# Side-chain edits to a minibinder against an SRPBCC family protein

The target was an SRPBCC family protein from Actinomycetes.

Target sequence: MAVLNVHERVLEAGEQEVGALIDGLAGGPADALWPHGRWPAMRLDPGLELGAVGGHGPVRYAVAAYVPGRWVRFEFTGPRGFHGFHECSVHPAGAGRTLLRHTLAMRPSGPARLSWPLVFRPLHDALLEDALDRAEAVFPGAAPPAPARWGRYVRLLRRVLAR

The site consisted mainly of two helical stretches and their neighbouring loops, where a nonpolar surface was bordered by arginines. The starting binder was a helical protein of 66 residues.

Starting binder: MTLEEALSIDPKKFTEDHFDELMRLTVKDMKATDSDKEIMEILNLVLSWAFKNFPGGSMKELFGLN

The predicted pose of the binder on its target:
């Protein structure tokens, strides 16, 4: 059983400006993409660079590839059973617009075959949509960011994980 | 079969089809209730069983407890 999960958004900005969001990942307060106010912050040691290790909350990974302003790939190192990667990339979308894409691809094993669909995927989907909402709000002419609209189940899971 | 019956299958004999069925039964039972308490009880039951019987993670990792 293989998982492919994609979240993407066309942003009203050029590739350089959108790519800078990738370069800011794991930058603490300066991270304009990862929604660290509502979700566990992305942290990497020693920072965003090839071979750095870290993650967000219980999800652990290392930087397996990094092309500044264009692409970063994180290979999972935890939880156990997460065999694969997640990544951010930018792509041209014509007319001075840029597609920002987050891709998760893995083959879950053991308990991850249950924990992914029951726990991690719902949280992942909500986190990534929040991240894309933040990215959209960075650029002029965007509609004001809407409040997060988490479903009841996501709100329940967040309450448990806060414990 | 019921969720409880699926959890009674010998873990050593648990196949990929059994995982798919367990997943379906879990979602079915979670959707059959409006109670957050019952939803969490079902989730905890299934995940605790999984981590107890199939090495490859822990409840601490799942909940960020180390």
């Amino acid at each position: 059983m293989a998982v492919l999960n994609v979240h993407e958004r066309v942003l009203e900005a050029g590739e350089q400006e959108v790519g800078a969001l990738i370069d800011g990942l794991a930058g603490g307060p300066a991270d304009a993409l990862w929604p660290h106010g509502r979700w566990p912050a992305m942290r990497l040691d020693p920072g965003l660079e090839l071979g750095a290790v870290g993650g967000h909350g219980p999800v652990r990974y290392a930087v397996a590839a990094y092309v500044p302003g264009r692409w970063v790939r994180f290979e999972f190192t935890g939880p156990r059973g997460f065999h694969g990667f997640h990544e951010c990339s930018v792509h041209p979308a014509g007319a001075g617009r840029t597609l920002l894409r987050h891709t998760l691809a893995m083959r879950p094993s053991g308990p991850a075959r249950l924990s992914w669909p029951l726990v991690f995927r719902p949280l992942h989907d909500a986190l990534l949509e929040d991240a894309l909402d933040r990215a959209e709000a960075v650029f002029p002419g965007a509609a004001p960011p809407a409040p997060a609209r988490w479903g009841r189940y996501v709100r329940l899971l967040r309450r448990v994980l806060a414990r | 079969m019921t969720l409880e019956e699926a959890l009674s299958i010998d873990p050593k004999k648990f196949t990929e089809d059994h995982f798919d069925e367990l997943m379906r039964l879990t979602v079915k039972d979670m959707k059959a209730t409006d109670s957050d308490k019952e939803i969490m009880e079902i989730l905890n039951l299934v995940l605790s069983w999984a981590f107890k019987n199939f090495p490859g993670g822990s409840m601490k990792e799942l909940f960020g407890l180390n």

All structures and outcomes here came from computation, and none from measurement. Each design was one binder edit to the parent sequence, meaning the best sequence up to that point, and an edit was carried forward only if it improved predicted binding.

## 1. M30Q

Binder M30, in helix 2, rested against target Y153 and was changed to glutamine. Predicted binding was greatly reduced. The variant could not be placed reliably on the target, so its contacts were unknown. A polar amide may have been a poor substitute for methionine beside the aromatic ring.

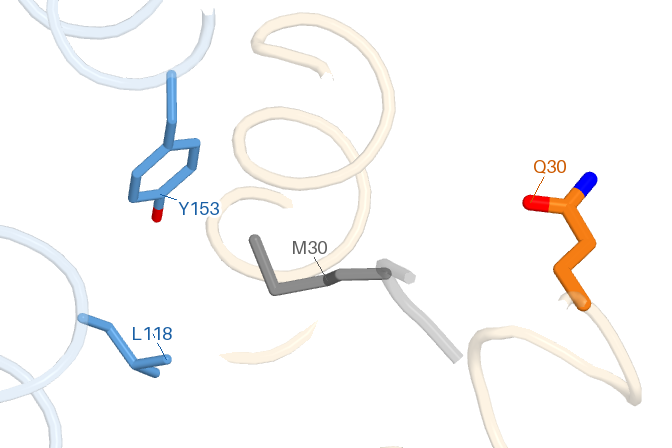
M30Q laid onto the parent's pose, with the old side chain gray, the new one orange, and target L118 and Y153 blue. In every panel, a dashed line is a polar contact in that particular model; the text follows the consensus of the predictions, so the two can differ.

## 2. D36Q

Glutamine replaced binder D36, a helix 3 residue that formed salt bridges with target R152 and R159 and touched L156. The edit was predicted to impair binding severely. No dependable model of the complex emerged, but a neutral amide cannot form salt bridges, which suggested that negative charge mattered beside these arginines.

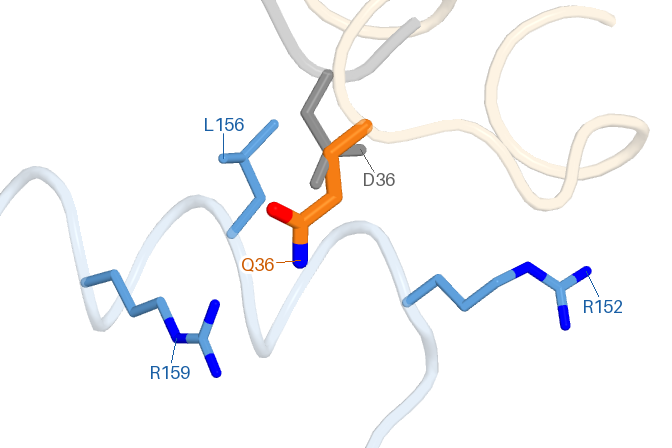
D36Q with target R152, L156 and R159.

## 3. M23Y

In helix 2, binder M23 lay against target L114, P117 and L118. With tyrosine in its place, predicted binding was improved, and M23Y entered the parent sequence. Y23 contacted target P117 and L118. Its broad, rigid ring may have covered this nonpolar patch better than a flexible methionine did.

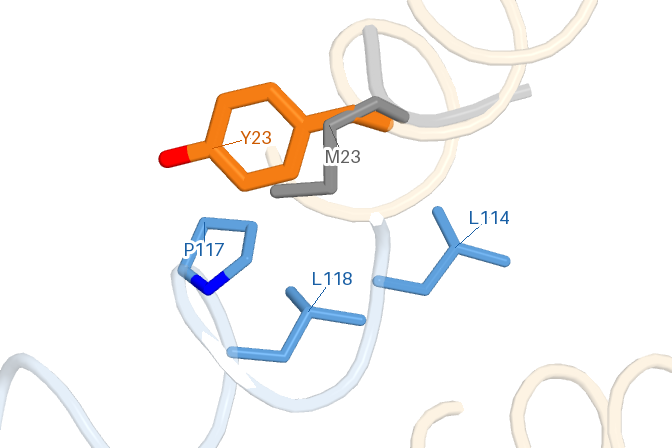
M23Y with target L114, P117 and L118.

## 4. L65F

Binder L65, in the C-terminal loop, had no consistent contact with the target and was changed to phenylalanine. Predicted binding was essentially unchanged. The ring reached target A162, but touching so small a residue from the binder's tail apparently added little.

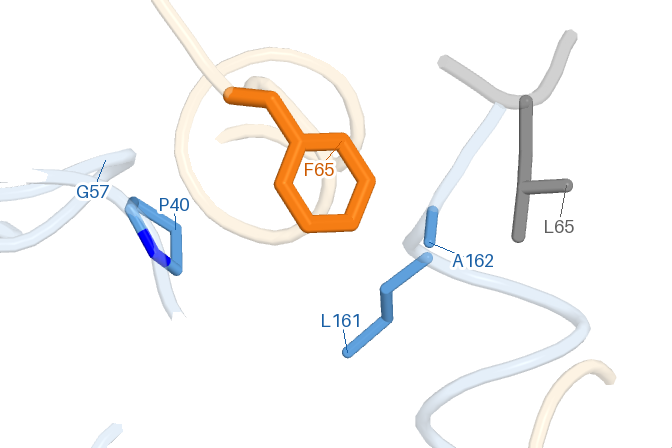
L65F with target P40, G57, L161 and A162, the old binder laid onto the new pose.

## 5. E16D

This edit shortened binder E16, the helix 2 salt-bridge partner of target R113. It had no clear effect on predicted binding. D16 kept the bridge, and binder F54 picked up a contact with target G110. Either acid seemed able to reach the arginine in this pose.

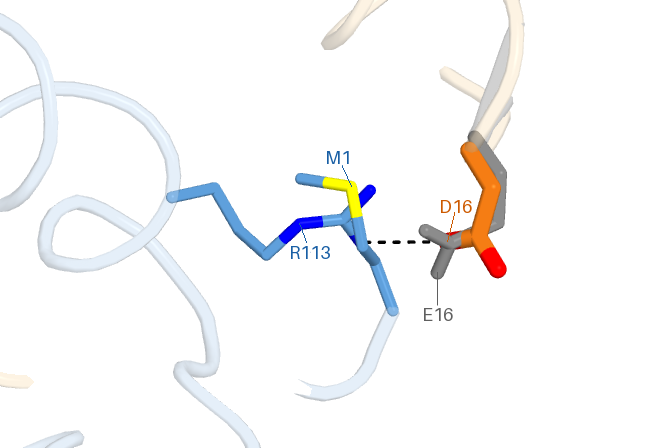
E16D with target M1 and R113.

## 6. L62E

Binder L62, in helix 4, sat against target F120 and was replaced by glutamate. The edit was predicted to improve binding and was carried forward. E62 lay against target P79, while binder F63 took over the contact with target F120 and binder F54 met target G110. The benefit may have come from this repacking, since the new acid showed no salt bridge.

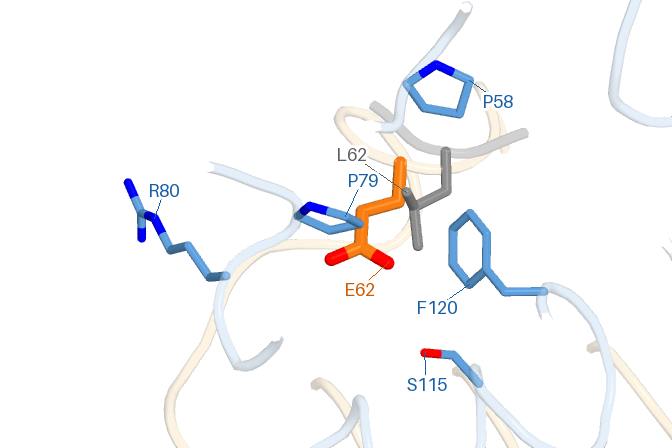
L62E with target P58, P79, R80, S115 and F120.

## 7. P55Y

Tyrosine replaced binder P55, which only grazed target G110 and P111 from helix 3. Predicted binding was improved, and the parent sequence took on P55Y.

Y55 contacted target P79, R80, P111 and S115, with a hydrogen bond to S115. The binder shifted, bringing its E16 against target S109 and R113 and into a hydrogen bond with the G110 backbone. Binder F19 left target R113, binder Y23 lost a hydrogen bond to target R121, and binder D36 lost its salt bridge to target R159. The tyrosine probably outweighed these losses by filling space that proline could not reach.

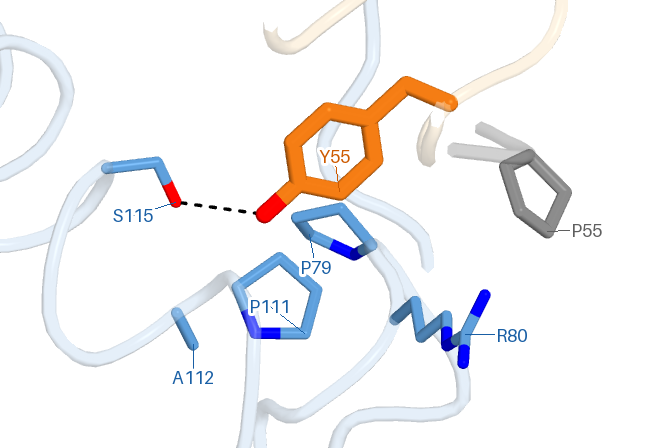
P55Y with target P79, R80, P111, A112 and S115, the old binder laid onto the new pose.

## 8. M40E

Binder M40, in helix 3, leaned on target L156, R159 and V160. Changing it to glutamate left predicted binding about the same. E40 kept those neighbours and formed salt bridges with target R159 and R163. Binder E41 also paired with R163, and binder Y55 and K60 hydrogen-bonded to the target backbone at A112 and V160, respectively, but binder E16 lost its bridge to target R113. That loss and the cost of stripping water from charged groups may have cancelled the gains.

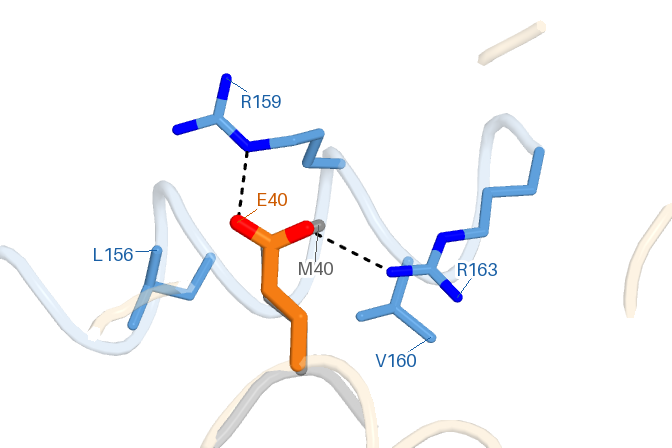
M40E with target L156, R159, V160 and R163.

## 9. Y55E

Glutamate replaced binder Y55, which touched target P79, R80 and P111 and hydrogen-bonded to S115. Predicted binding was reduced. E55 made only faint contact with target P111, and the binder moved. Its F19 and D36 regained their earlier contacts and its I39 met target Y153, while its E16 lost those acquired in design 7. Like proline, glutamate presumably lacked the bulk and shape to fill this space.

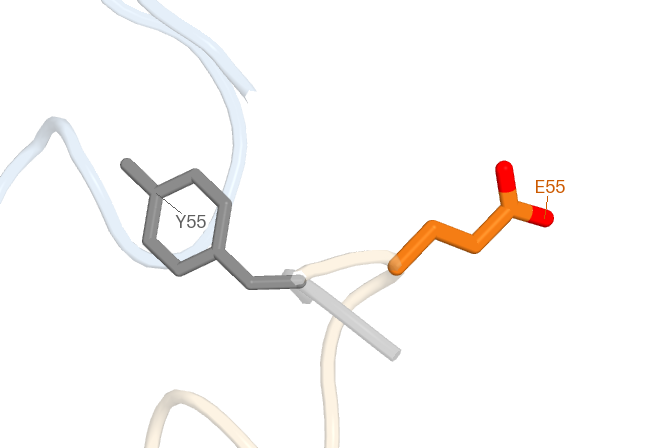
Y55E, the old binder laid onto the new pose, with no target residue near enough to draw.

## 10. F19H

Binder F19, in helix 2, covered target G110 and P111 and was changed to histidine. Predicted binding was effectively unchanged. H19 covered the same residues. Binder K60 gained a hydrogen bond to the backbone of target V160, and binder V46 parted from target L114. A smaller, more polar ring appeared sufficient here.

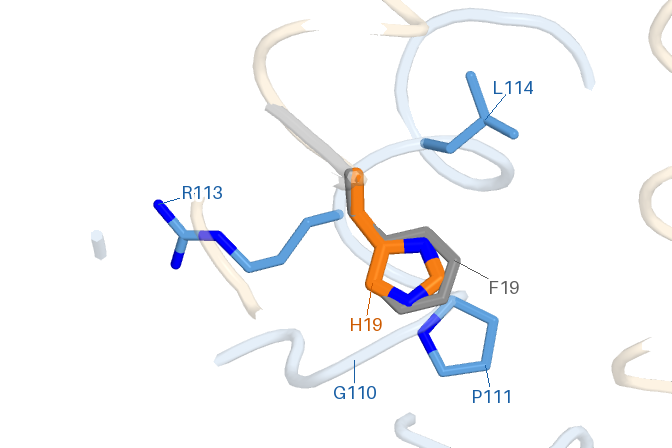
F19H with target G110, P111, R113 and L114.

## 11. E62D

Binder E62, which by now only brushed target G57 and P58, was shortened to aspartate. The edit was predicted to leave binding much as it was. D62 settled against target P58, and the length of the acid seemed unimportant at this peripheral position.

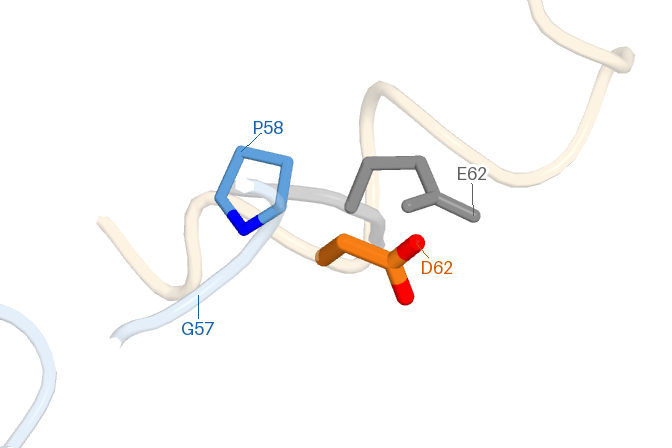
E62D with target G57 and P58.

## 12. F19N

Asparagine replaced the ring of binder F19 over target G110 and P111. Predicted binding was sharply reduced. N19 hydrogen-bonded to the G110 backbone but did not reproduce the packing. Binder E16 also lost its packing against target S109 and R113, as did binder D20 against R113. Since histidine had been tolerated, the likely problem was the absence of a flat ring, more than polarity itself.

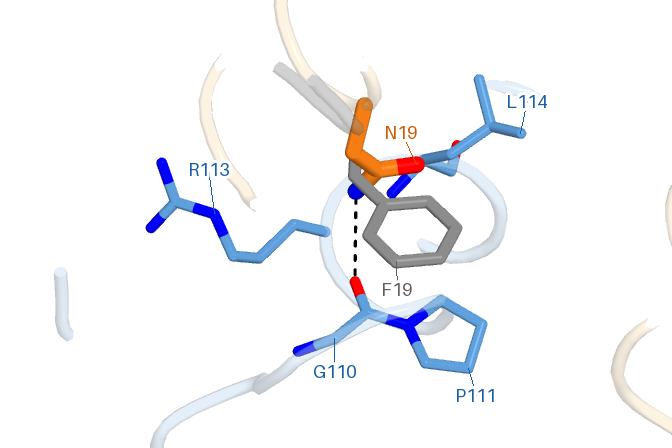
F19N with target G110, P111, R113 and L114.

## 13. M30L

Binder M30, still against target Y153, was changed to leucine. Predicted binding stayed level with that of the parent sequence. L30 only skimmed target L118 and Y153, and binder Y55 and K60 gained the backbone hydrogen bonds seen in design 8. Nonpolar character may have mattered more than close packing here, although glutamine had been tested in an earlier parent sequence.

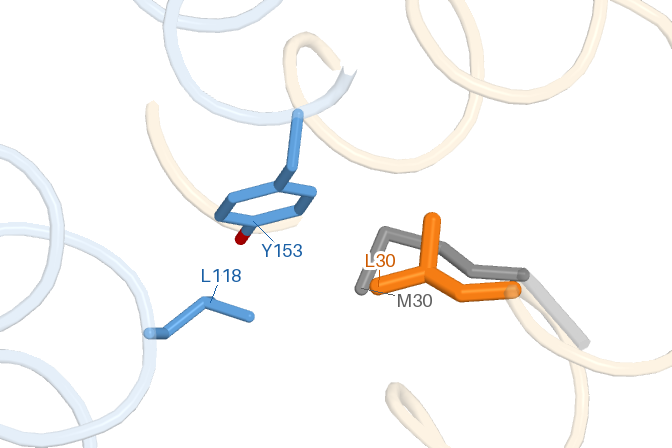
M30L with target L118 and Y153.

## 14. N66K

Lysine replaced the binder's last residue, N66, which lightly touched target R163. There was no appreciable change in predicted binding. K66 made only glancing contact with target A162, probably too little for its charge to matter.

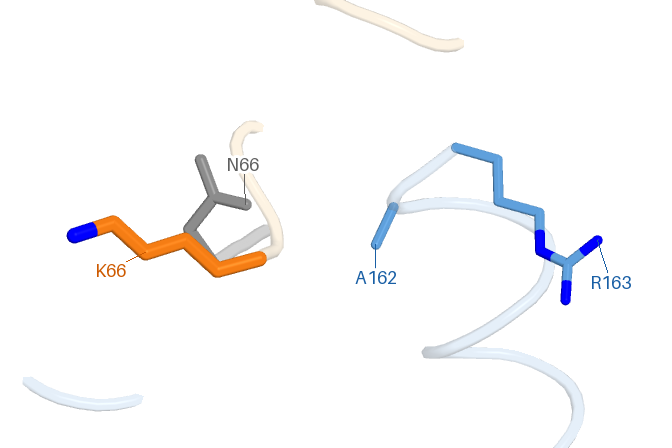
N66K with target A162 and R163.

## 15. M30I

This design put isoleucine in place of binder M30, the neighbour of target Y153. Predicted binding was about the same. I30 scarcely reached Y153, binder Y55 and K60 again gained their hydrogen bonds to the target backbone, and binder L47 lost contact with target L118. As with leucine, a nonpolar side chain of similar size appeared to suffice.

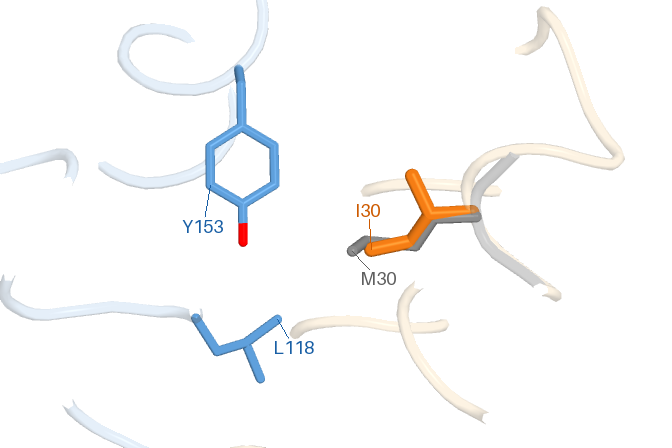
M30I with target L118 and Y153.

## 16. N66H

Binder N66, in marginal contact with target R163, was changed to histidine. The edit was neutral for predicted binding. H66 just brushed target A162, and binder K60 hydrogen-bonded to the backbone of target V160. The chain end again seemed to contribute little.

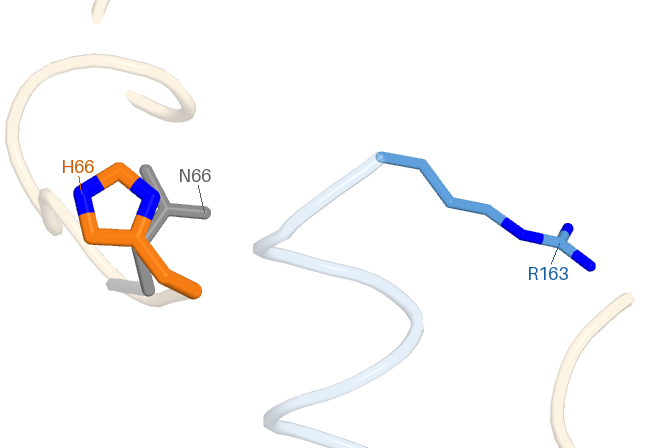
N66H with target R163.

## 17. L43V

Valine replaced binder L43, which sat in helix 3 among target L118, Y153, L157 and V160. Predicted binding was roughly unchanged. The shorter V43 hardly reached target V119 and Y153, and the binder repositioned. Its F19, D36 and I39 gained interactions with target R113, R159 and Y153, respectively, while its E16, D20 and Y23 lost packing against target S109, R113 and L114. The shift may have compensated for the smaller side chain.

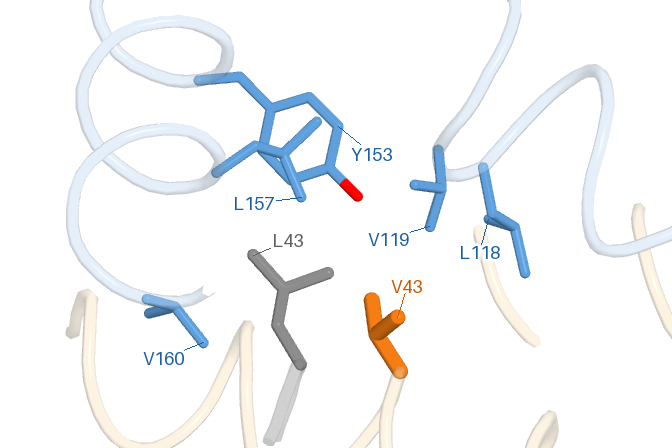
L43V with target L118, V119, Y153, L157 and V160.

## The resulting binder

Design 7, carrying M23Y, L62E and P55Y, was the best overall. Its predicted binding was greatly improved over the start, and its interface was modelled with confidence.

Final binder: MTLEEALSIDPKKFTEDHFDELYRLTVKDMKATDSDKEIMEILNLVLSWAFKNFYGGSMKEEFGLN

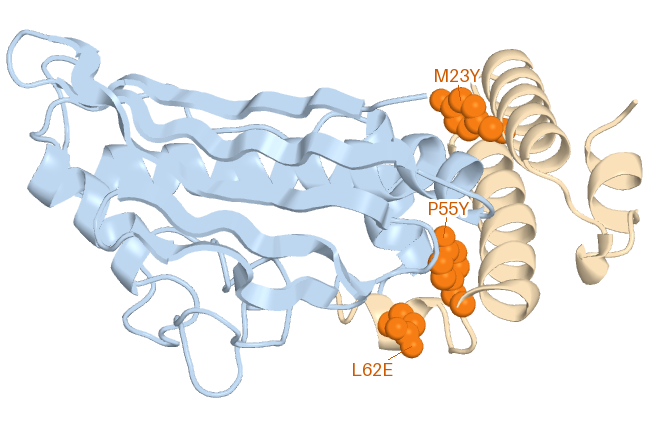
The whole final complex, with the target pale blue, the binder pale orange, and the side chains changed by M23Y, L62E and P55Y as orange spheres.

## What the predictions favored

The predictions favored aromatic rings along the target's G110 to L118 stretch. These were tyrosine at binder position 23 over target P117 and L118, tyrosine at 55 among target P79, R80, P111 and S115, and phenylalanine or histidine at 19 over target G110 and P111. Methionine, leucine or isoleucine suited binder position 30. Binder L43, L47 and F63 covered the nonpolar centre of the site, although valine was tolerated at 43 and the other two were never edited.

At the edges, binder E16, D20 and D36 paired with target R113 or R152, and the evidence for needing an acid was strongest at 36. Glutamate was preferred to leucine at binder position 62, where aspartate did about as well. Extra salt bridges from position 40 and edits at 65 and 66 brought no predicted gain. The binder changes to avoid, by these predictions, were glutamine at 30 or 36 and loss of the ring at 19 or 55.